The starting design is an 82-residue helical minibinder that rests its first two helices against a bacterial target, alkyltransferase-like protein 1.

Target sequence: MSVYNTIYEIVYQVPWGKVATYGQIAELANLGQKARLVGYALYKIPLETTEIPWHRVINAKGEISHSIWRKGTDYLQRSRLESEGIQFNSQGKINLSEYLWKPPV

Starting binder sequence: QRLSREEIDAIIEAMAYFLERNDHDEVAELLEELGVSPEVAKAAIVLFARGGAAREVIELYAENRDDPDEFERLIEEFIEEQ

All structures and binding effects described here come from prediction, not from laboratory measurement.

On binder helix 1, Glu7 meets the target loop formed by Ser67, Ile68 and Trp69, while Ala10 lies against target Arg36. Binder Glu13 hydrogen-bonds to the backbone of target Arg36 and Leu37, and Tyr17 and Phe18 cover a largely nonpolar patch around target Val3. Target Tyr40 is surrounded by Ile11 and Ala14 from helix 1 and by Leu30 and Glu33 from helix 2. Binder Glu26 hydrogen-bonds to target Tyr4 and, along with Glu29, forms a salt bridge with target Lys44. Each variant carries mutations in the binder and is compared with the baseline, the best design up to that point.

E6D+A49R leaves predicted affinity essentially unchanged. In helix 1, Glu6 only grazes target Ser65 and His66, and the shorter aspartate makes no lasting contact. Position 49, in helix 3, does not engage the target as either residue. The starting design remains the baseline.

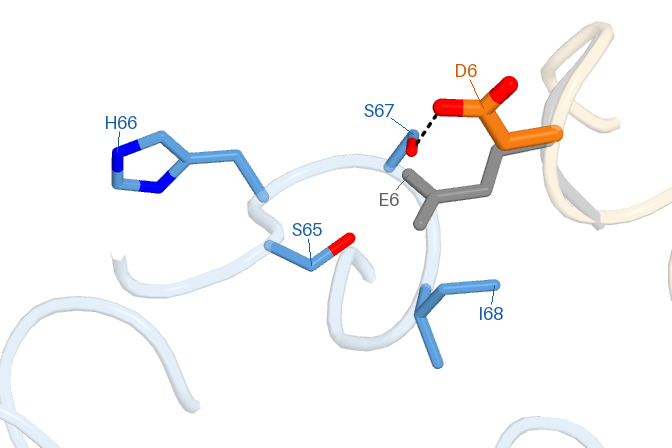
E6D near target Ser65, His66, Ser67 and Ile68, with the old side chain in gray, the new one in orange and target residues in blue. Here and below, any dashes link polar atoms that lie close in one sampled model; some don't hold up in repeat predictions, and the text doesn't count them.

The L3I+E13F+Y17F variant is predicted to bind more weakly, and it cannot be placed reliably on the target. Binder Leu3 only brushes target Tyr43, but the other two positions are well engaged. Phenylalanine cannot reproduce the hydrogen bonds from Glu13 to the target backbone, and at position 17 it removes the hydroxyl from a ring lying against target Val3, Leu31, Lys34 and Leu37. Either loss could contribute.

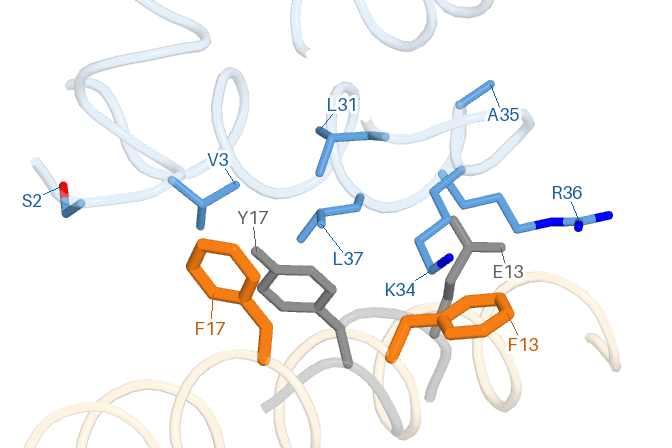
E13F and Y17F laid onto the earlier pose, near target Val3, Leu31, Lys34, Arg36 and Leu37.

E7Q+D9S+Y17D is expected to reduce affinity, again without a well-defined complex. Gln7 removes a charge beside the target's Ser67–Trp69 loop, and Ser9 replaces an aspartate at the fringe of target Arg36. The most drastic change chemically is Asp17, which puts a short, charged side chain where an aromatic ring covered nonpolar surface.

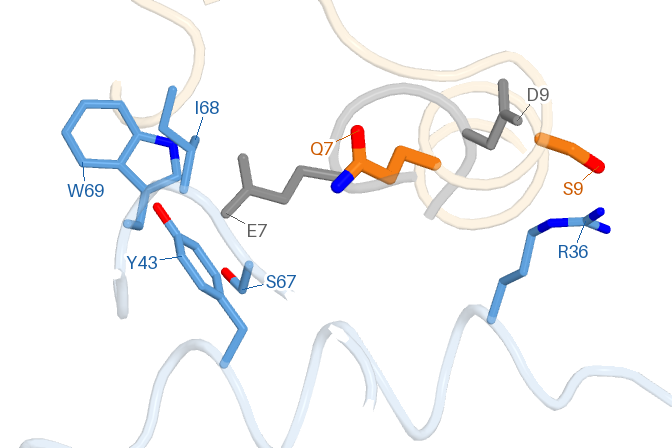
E7Q and D9S laid onto the earlier pose, near target Arg36, Ser67, Ile68 and Trp69.

With E7Q+E33M, the predicted affinity is about that of the baseline. Gln7 still meets target Ile68 and Trp69 but leaves Ser67. In helix 2, the flexible Met33 keeps the contact with target Tyr40 and also reaches Tyr43 and Trp69, while binder Ile11 loses Tyr40. These gains and losses may cancel. The result also suggests that E7Q was not the main problem in the preceding variant.

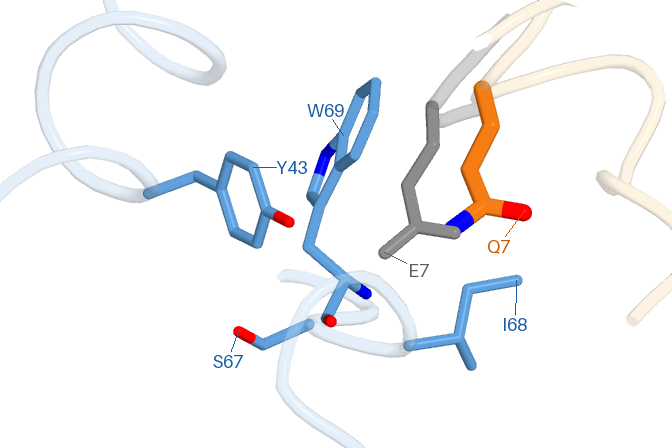
E7Q beside target Tyr43, Ser67, Ile68 and Trp69.

A14P+G52N is predicted to bind much more tightly and becomes the baseline. Ala14, in helix 1, touched target Tyr40, and the proline ring meets both Tyr40 and Leu37. The binder also shifts on the target. Its Ala10 leaves target Arg36 and gains a backbone hydrogen bond to Trp69, Ile11 moves from target Tyr40 to Ile68, and Glu13 adds a hydrogen bond to the backbone of target Ala35.

Proline usually strains a helix, but here its compact ring, and perhaps a local bend, may improve the fit. Asn52 lies in a loop that does not engage the target, although an indirect contribution cannot be excluded.

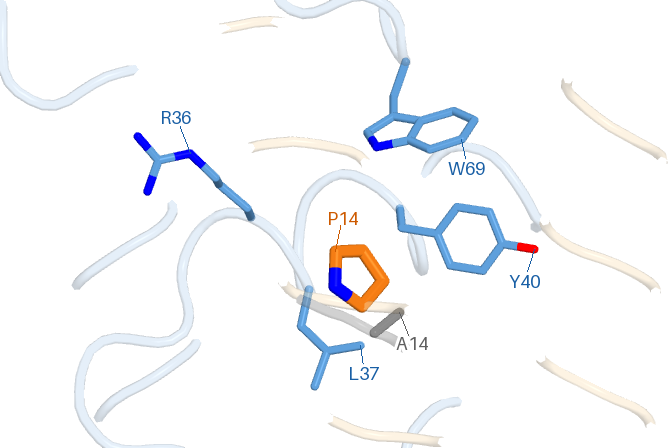
A14P among target Arg36, Leu37, Tyr40 and Trp69.

A large reduction in affinity is expected for E7W+E33W. In the shifted pose, binder Glu7 is peripheral, whereas Glu33 hydrogen-bonds to target Tyr43 and forms a salt bridge with Lys44. Trp7 lies against target Ile68, and Trp33 against Tyr43, Ile68 and Trp69, but both polar links from position 33 disappear. Binder Leu34 also loses target Trp69. New contacts from binder Ile11 and Glu26 do not compensate, which suggests that aromatic bulk is a poor exchange for well-placed polar interactions here.

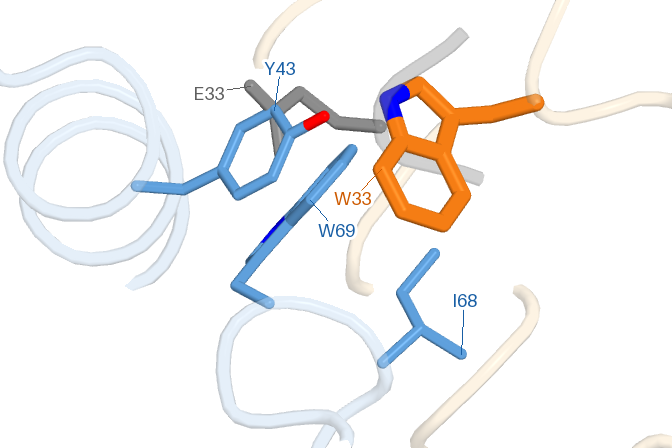
E33W near target Tyr43, Ile68 and Trp69, with the old binder laid onto the new pose.

The A10D+P68M variant is predicted to bind more tightly, and both mutations are carried forward. Asp10, in helix 1, retains the backbone hydrogen bond to target Trp69. It also forms a salt bridge with Arg36, lies against Ser67 and Ile68, and hydrogen-bonds to the Ile68 backbone. Binder Leu3 now reaches target Ile68 as well. A short acid seems well suited to linking the target's arginine and loop. Binder Met68, in helix 5, makes no lasting contact, so Asp10 is the likelier source of the gain, though it is not tested alone.

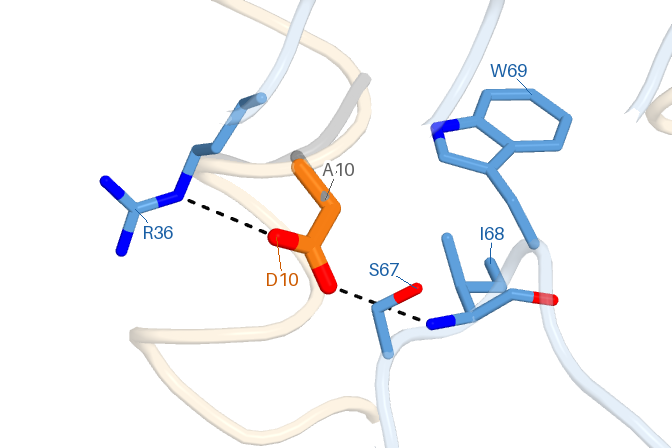
A10D with target Arg36, Ser67, Ile68 and Trp69.

L30V+V57I+E63R is expected to reduce affinity. In helix 2, Val30 touches target Tyr40 and Trp69 just as leucine did, and binder Ile11 gains Trp69. Positions 57 and 63, in helix 4, stay clear of the target. The contacts do not explain the decline.

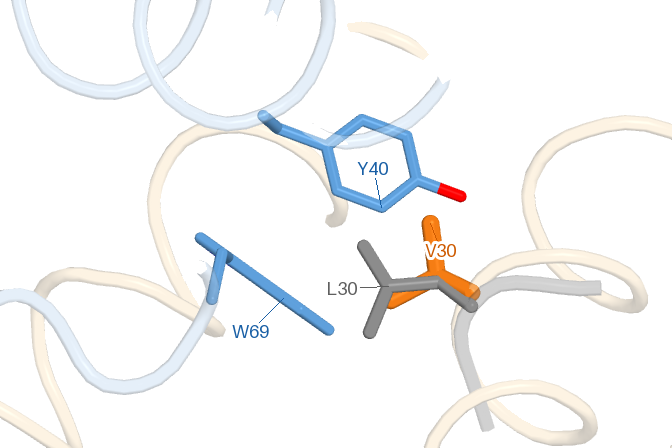
L30V beside target Tyr40 and Trp69.

R5E+L30V makes no appreciable difference to predicted binding. The charge reversal in helix 1 involves no steady target contact. Val30 again sits against target Tyr40 and Trp69, while binder Ile11 picks up Trp69 and Glu29 picks up Lys44. The smaller side chain appears to be tolerated, but the baseline stays as it is.

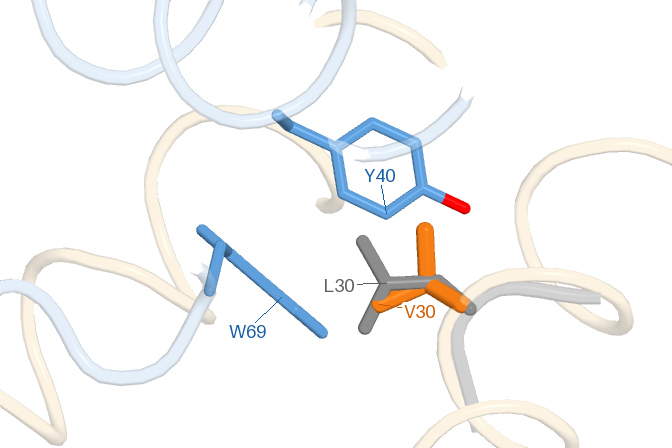
L30V and the target aromatics Tyr40 and Trp69.

D9E+Y17Q is predicted to bind far more weakly, with no dependable binding mode. Glu9 lengthens the acid next to target Arg36 while keeping its charge. Gln17 is the larger change, because a flexible amide offers little of the flat, nonpolar surface that tyrosine presents to target Val3, Leu31 and Leu37 and to the hydrocarbon stem of Lys34.

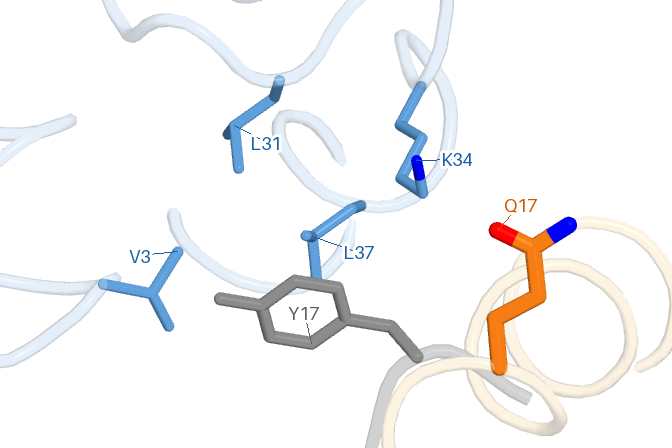
Y17Q laid onto the earlier pose, near target Val3, Leu31, Lys34 and Leu37.

For E26A+L30A, affinity is expected to fall sharply, and the binder's position becomes uncertain. Both mutations cut helix 2 side chains back to a methyl group. Ala26 cannot make the side-chain hydrogen bond to target Tyr4, and Ala30 probably leaves a gap beside target Tyr40 and Trp69. The two effects cannot be separated.

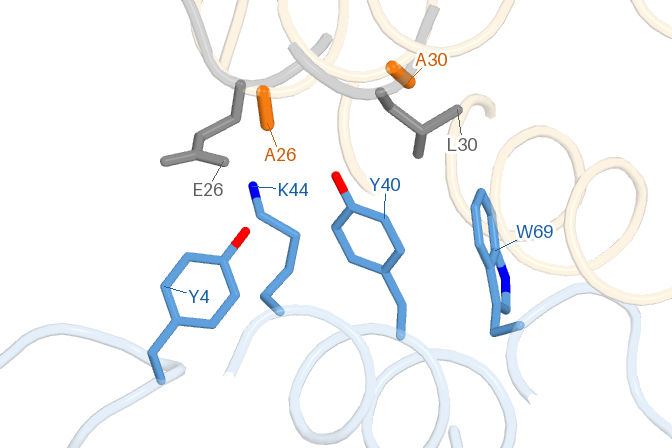
E26A and L30A laid onto the earlier pose, near target Tyr4, Tyr40, Lys44 and Trp69.

D9E+L30I is predicted to bind about as tightly as the baseline and is not retained. Glu9 stays against target Arg36, and Ile30 stays against target Tyr40 and Trp69, so both conservative changes preserve their contacts. Since D9E is tolerated here, Y17Q is the probable cause of the loss seen with D9E+Y17Q.

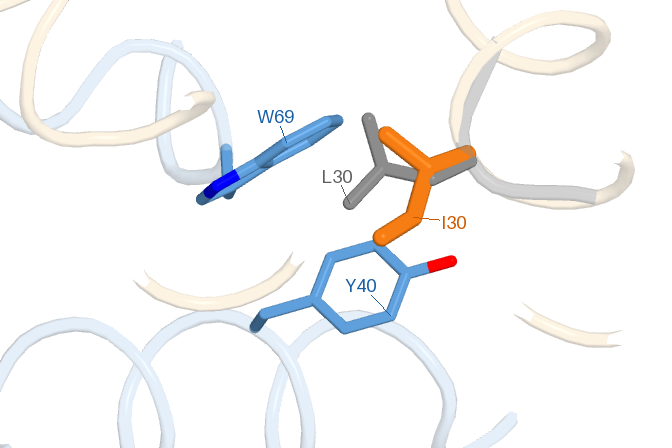
L30I beside target Tyr40 and Trp69.

The D23E+L30V+R65Y variant is predicted to bind more weakly. Val30 keeps its two aromatic partners, and the binder loop position 23 remains out of contact. Tyr65, in another binder loop, removes a positive charge close to target Lys71 and makes no steady contact itself. Relieving that repulsion might ordinarily help, so the interface offers no clear reason for the outcome.

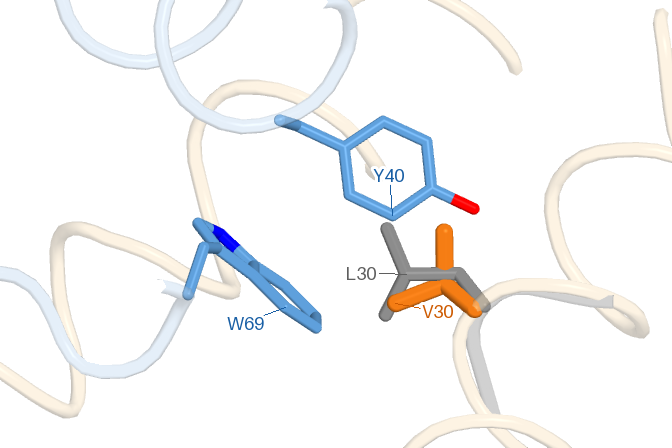
L30V next to target Tyr40 and Trp69.

L30V+L34P+P38R is expected to reduce affinity. Val30 holds its usual contacts, and Arg38 in helix 3 does not engage the target. Binder Leu34 lay against target Trp69, whereas Pro34 only skims Tyr43 and may distort helix 2. Binder Glu33 and Val36 now reach Trp69 and Glu7 pairs with target Lys71, but Leu3 loses target Ile68. This rearrangement plausibly replaces the leucine's contribution only in part.

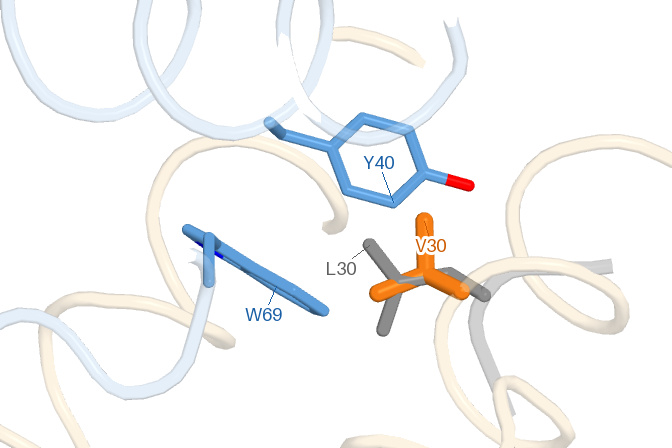
L30V with target Tyr40 and Trp69.

Weaker binding is predicted for Y17V+L34V. Binder Val34 still touches target Trp69. Val17 keeps target Lys34 and Leu37 but no longer reaches Val3 or Leu31. Binder Phe18 also loses Val3, and Leu3 loses target Ile68, although Glu29 gains Lys44. Valine appears too small to span the patch that tyrosine covers, even though it is nonpolar.

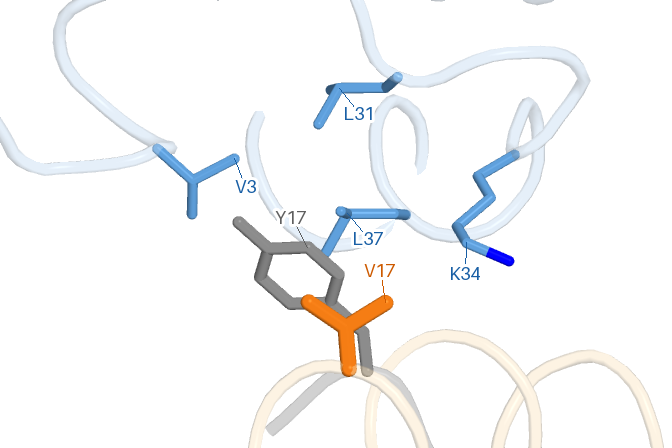
Y17V among target Val3, Leu31, Lys34 and Leu37.

L30V+E56P+I79L is expected to enhance affinity, and this variant becomes the baseline. Val30 contacts target Tyr40 and Trp69 as leucine did, while Pro56 in helix 4 and Leu79 in helix 5 make no steady target contact. The interface does not account for the gain. Because the other variants containing L30V are predicted to be neutral or weaker, valine cannot be given the credit, and an effect on the binder's own fold is one possibility.

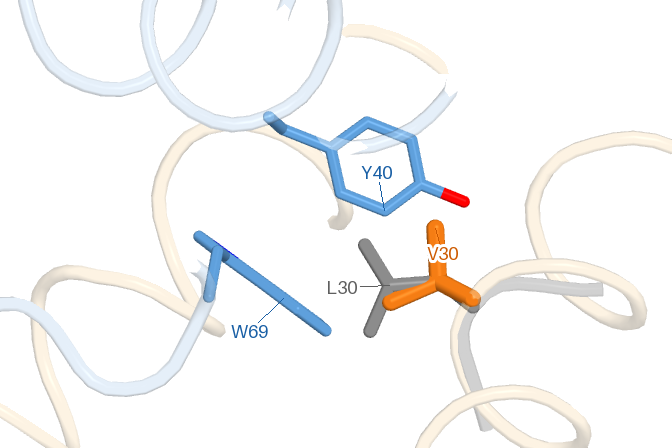
L30V against target Tyr40 and Trp69.

The Y17L+E33L variant is predicted to bind much more weakly, and its docking is unreliable. Leu17 keeps nonpolar character but gives up the ring and hydroxyl of tyrosine. Leu33 can neither hydrogen-bond through its side chain to target Tyr43 nor pair with Lys44. Both helices thus lose features seen in the baseline interface, and either change could dominate.

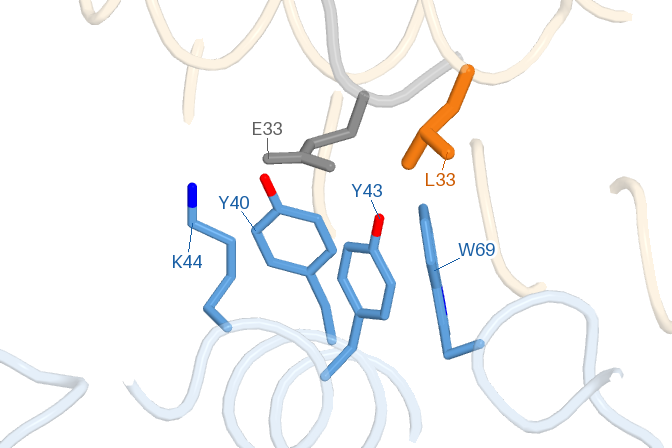
E33L near target Tyr40, Tyr43, Lys44 and Trp69.

D9H+E26M+R65H is expected to reduce affinity greatly, leaving no clear binding mode. His9 removes a negative charge beside target Arg36, and Met26 replaces the carboxylate that hydrogen-bonds to target Tyr4. Binder position 65 has no steady target contact in this baseline. The result resembles that of E26A+L30A and is consistent with a need for the polar contact at position 26.

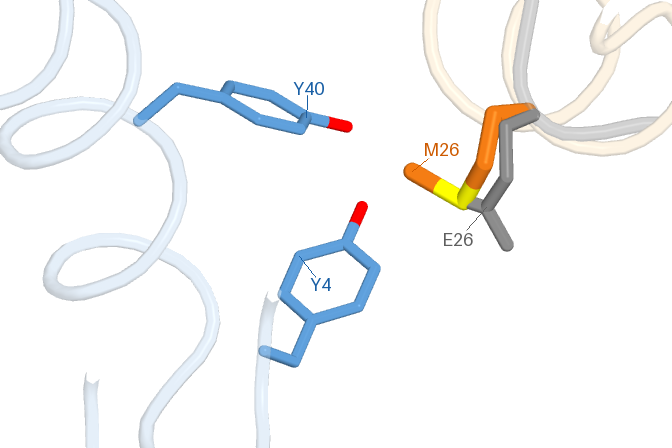
E26M laid onto the earlier pose, near target Tyr4 and Tyr40.

E6D+D9M+E13P is predicted to bind far more weakly, with the binder's placement again unresolved. Glu6 is only at the edge of target Arg36, and E6D was part of an earlier neutral variant. Met9 removes an acid beside that arginine. Pro13 eliminates the carboxylate that bonds to the backbone of target Arg36 and Leu37, and it places a second proline directly before Pro14, which probably disrupts helix 1.

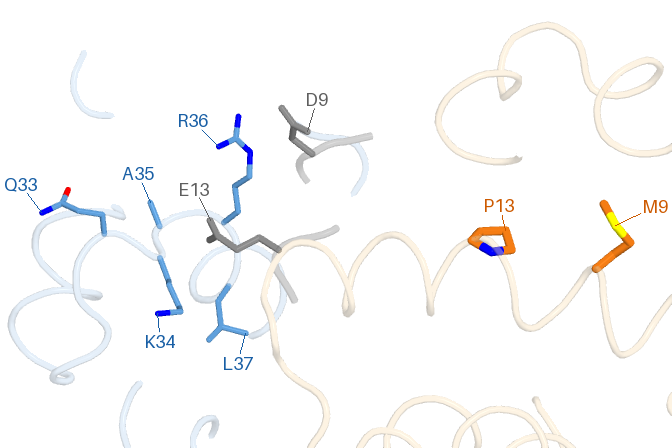
E13P and D9M laid onto the earlier pose, near target Lys34, Ala35, Arg36 and Leu37.

The best design overall carries A10D+A14P+L30V+G52N+E56P+P68M+I79L. It is predicted to bind much more tightly than the starting design, through a confidently modelled interface.

Final binder sequence: QRLSREEIDDIIEPMAYFLERNDHDEVAEVLEELGVSPEVAKAAIVLFARGNAARPVIELYAENRDDMDEFERLIEEFLEEQ

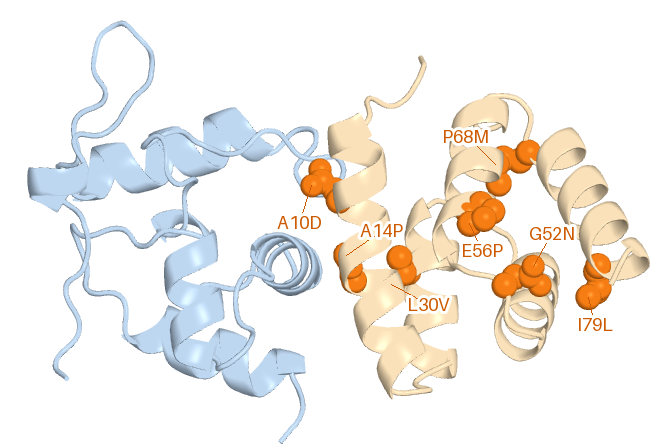
The final complex, with the target in pale blue, the binder in pale orange and side chains that differ from the start as orange spheres.

The predictions favor a binder that places acidic side chains around a nonpolar center, although the role of each position is inferred from combined mutations. On binder helix 1, Asp10 links target Arg36 to the Ser67–Trp69 loop, Glu13 engages the backbone of target Arg36 and Leu37, and either acid suits position 9. On helix 2, glutamates at positions 26, 29 and 33 serve target Tyr4, Tyr43 and Lys44.

In the center, the favored binder has a compact proline at position 14 against target Tyr40, and Tyr17 spanning target Val3, Leu31, Lys34 and Leu37, with Phe18 alongside. Leucine, isoleucine or valine fits binder position 30 against target Tyr40 and Trp69, while binder Ile11 and Leu34 add nonpolar contact with the target loop.

The predictions weigh against replacing binder Tyr17, removing the acids at positions 9, 13 or 26, shrinking position 30 to alanine, and putting proline at position 13 or 34. In the final binding mode, they also disfavor exchanging Glu33 for a hydrophobic side chain.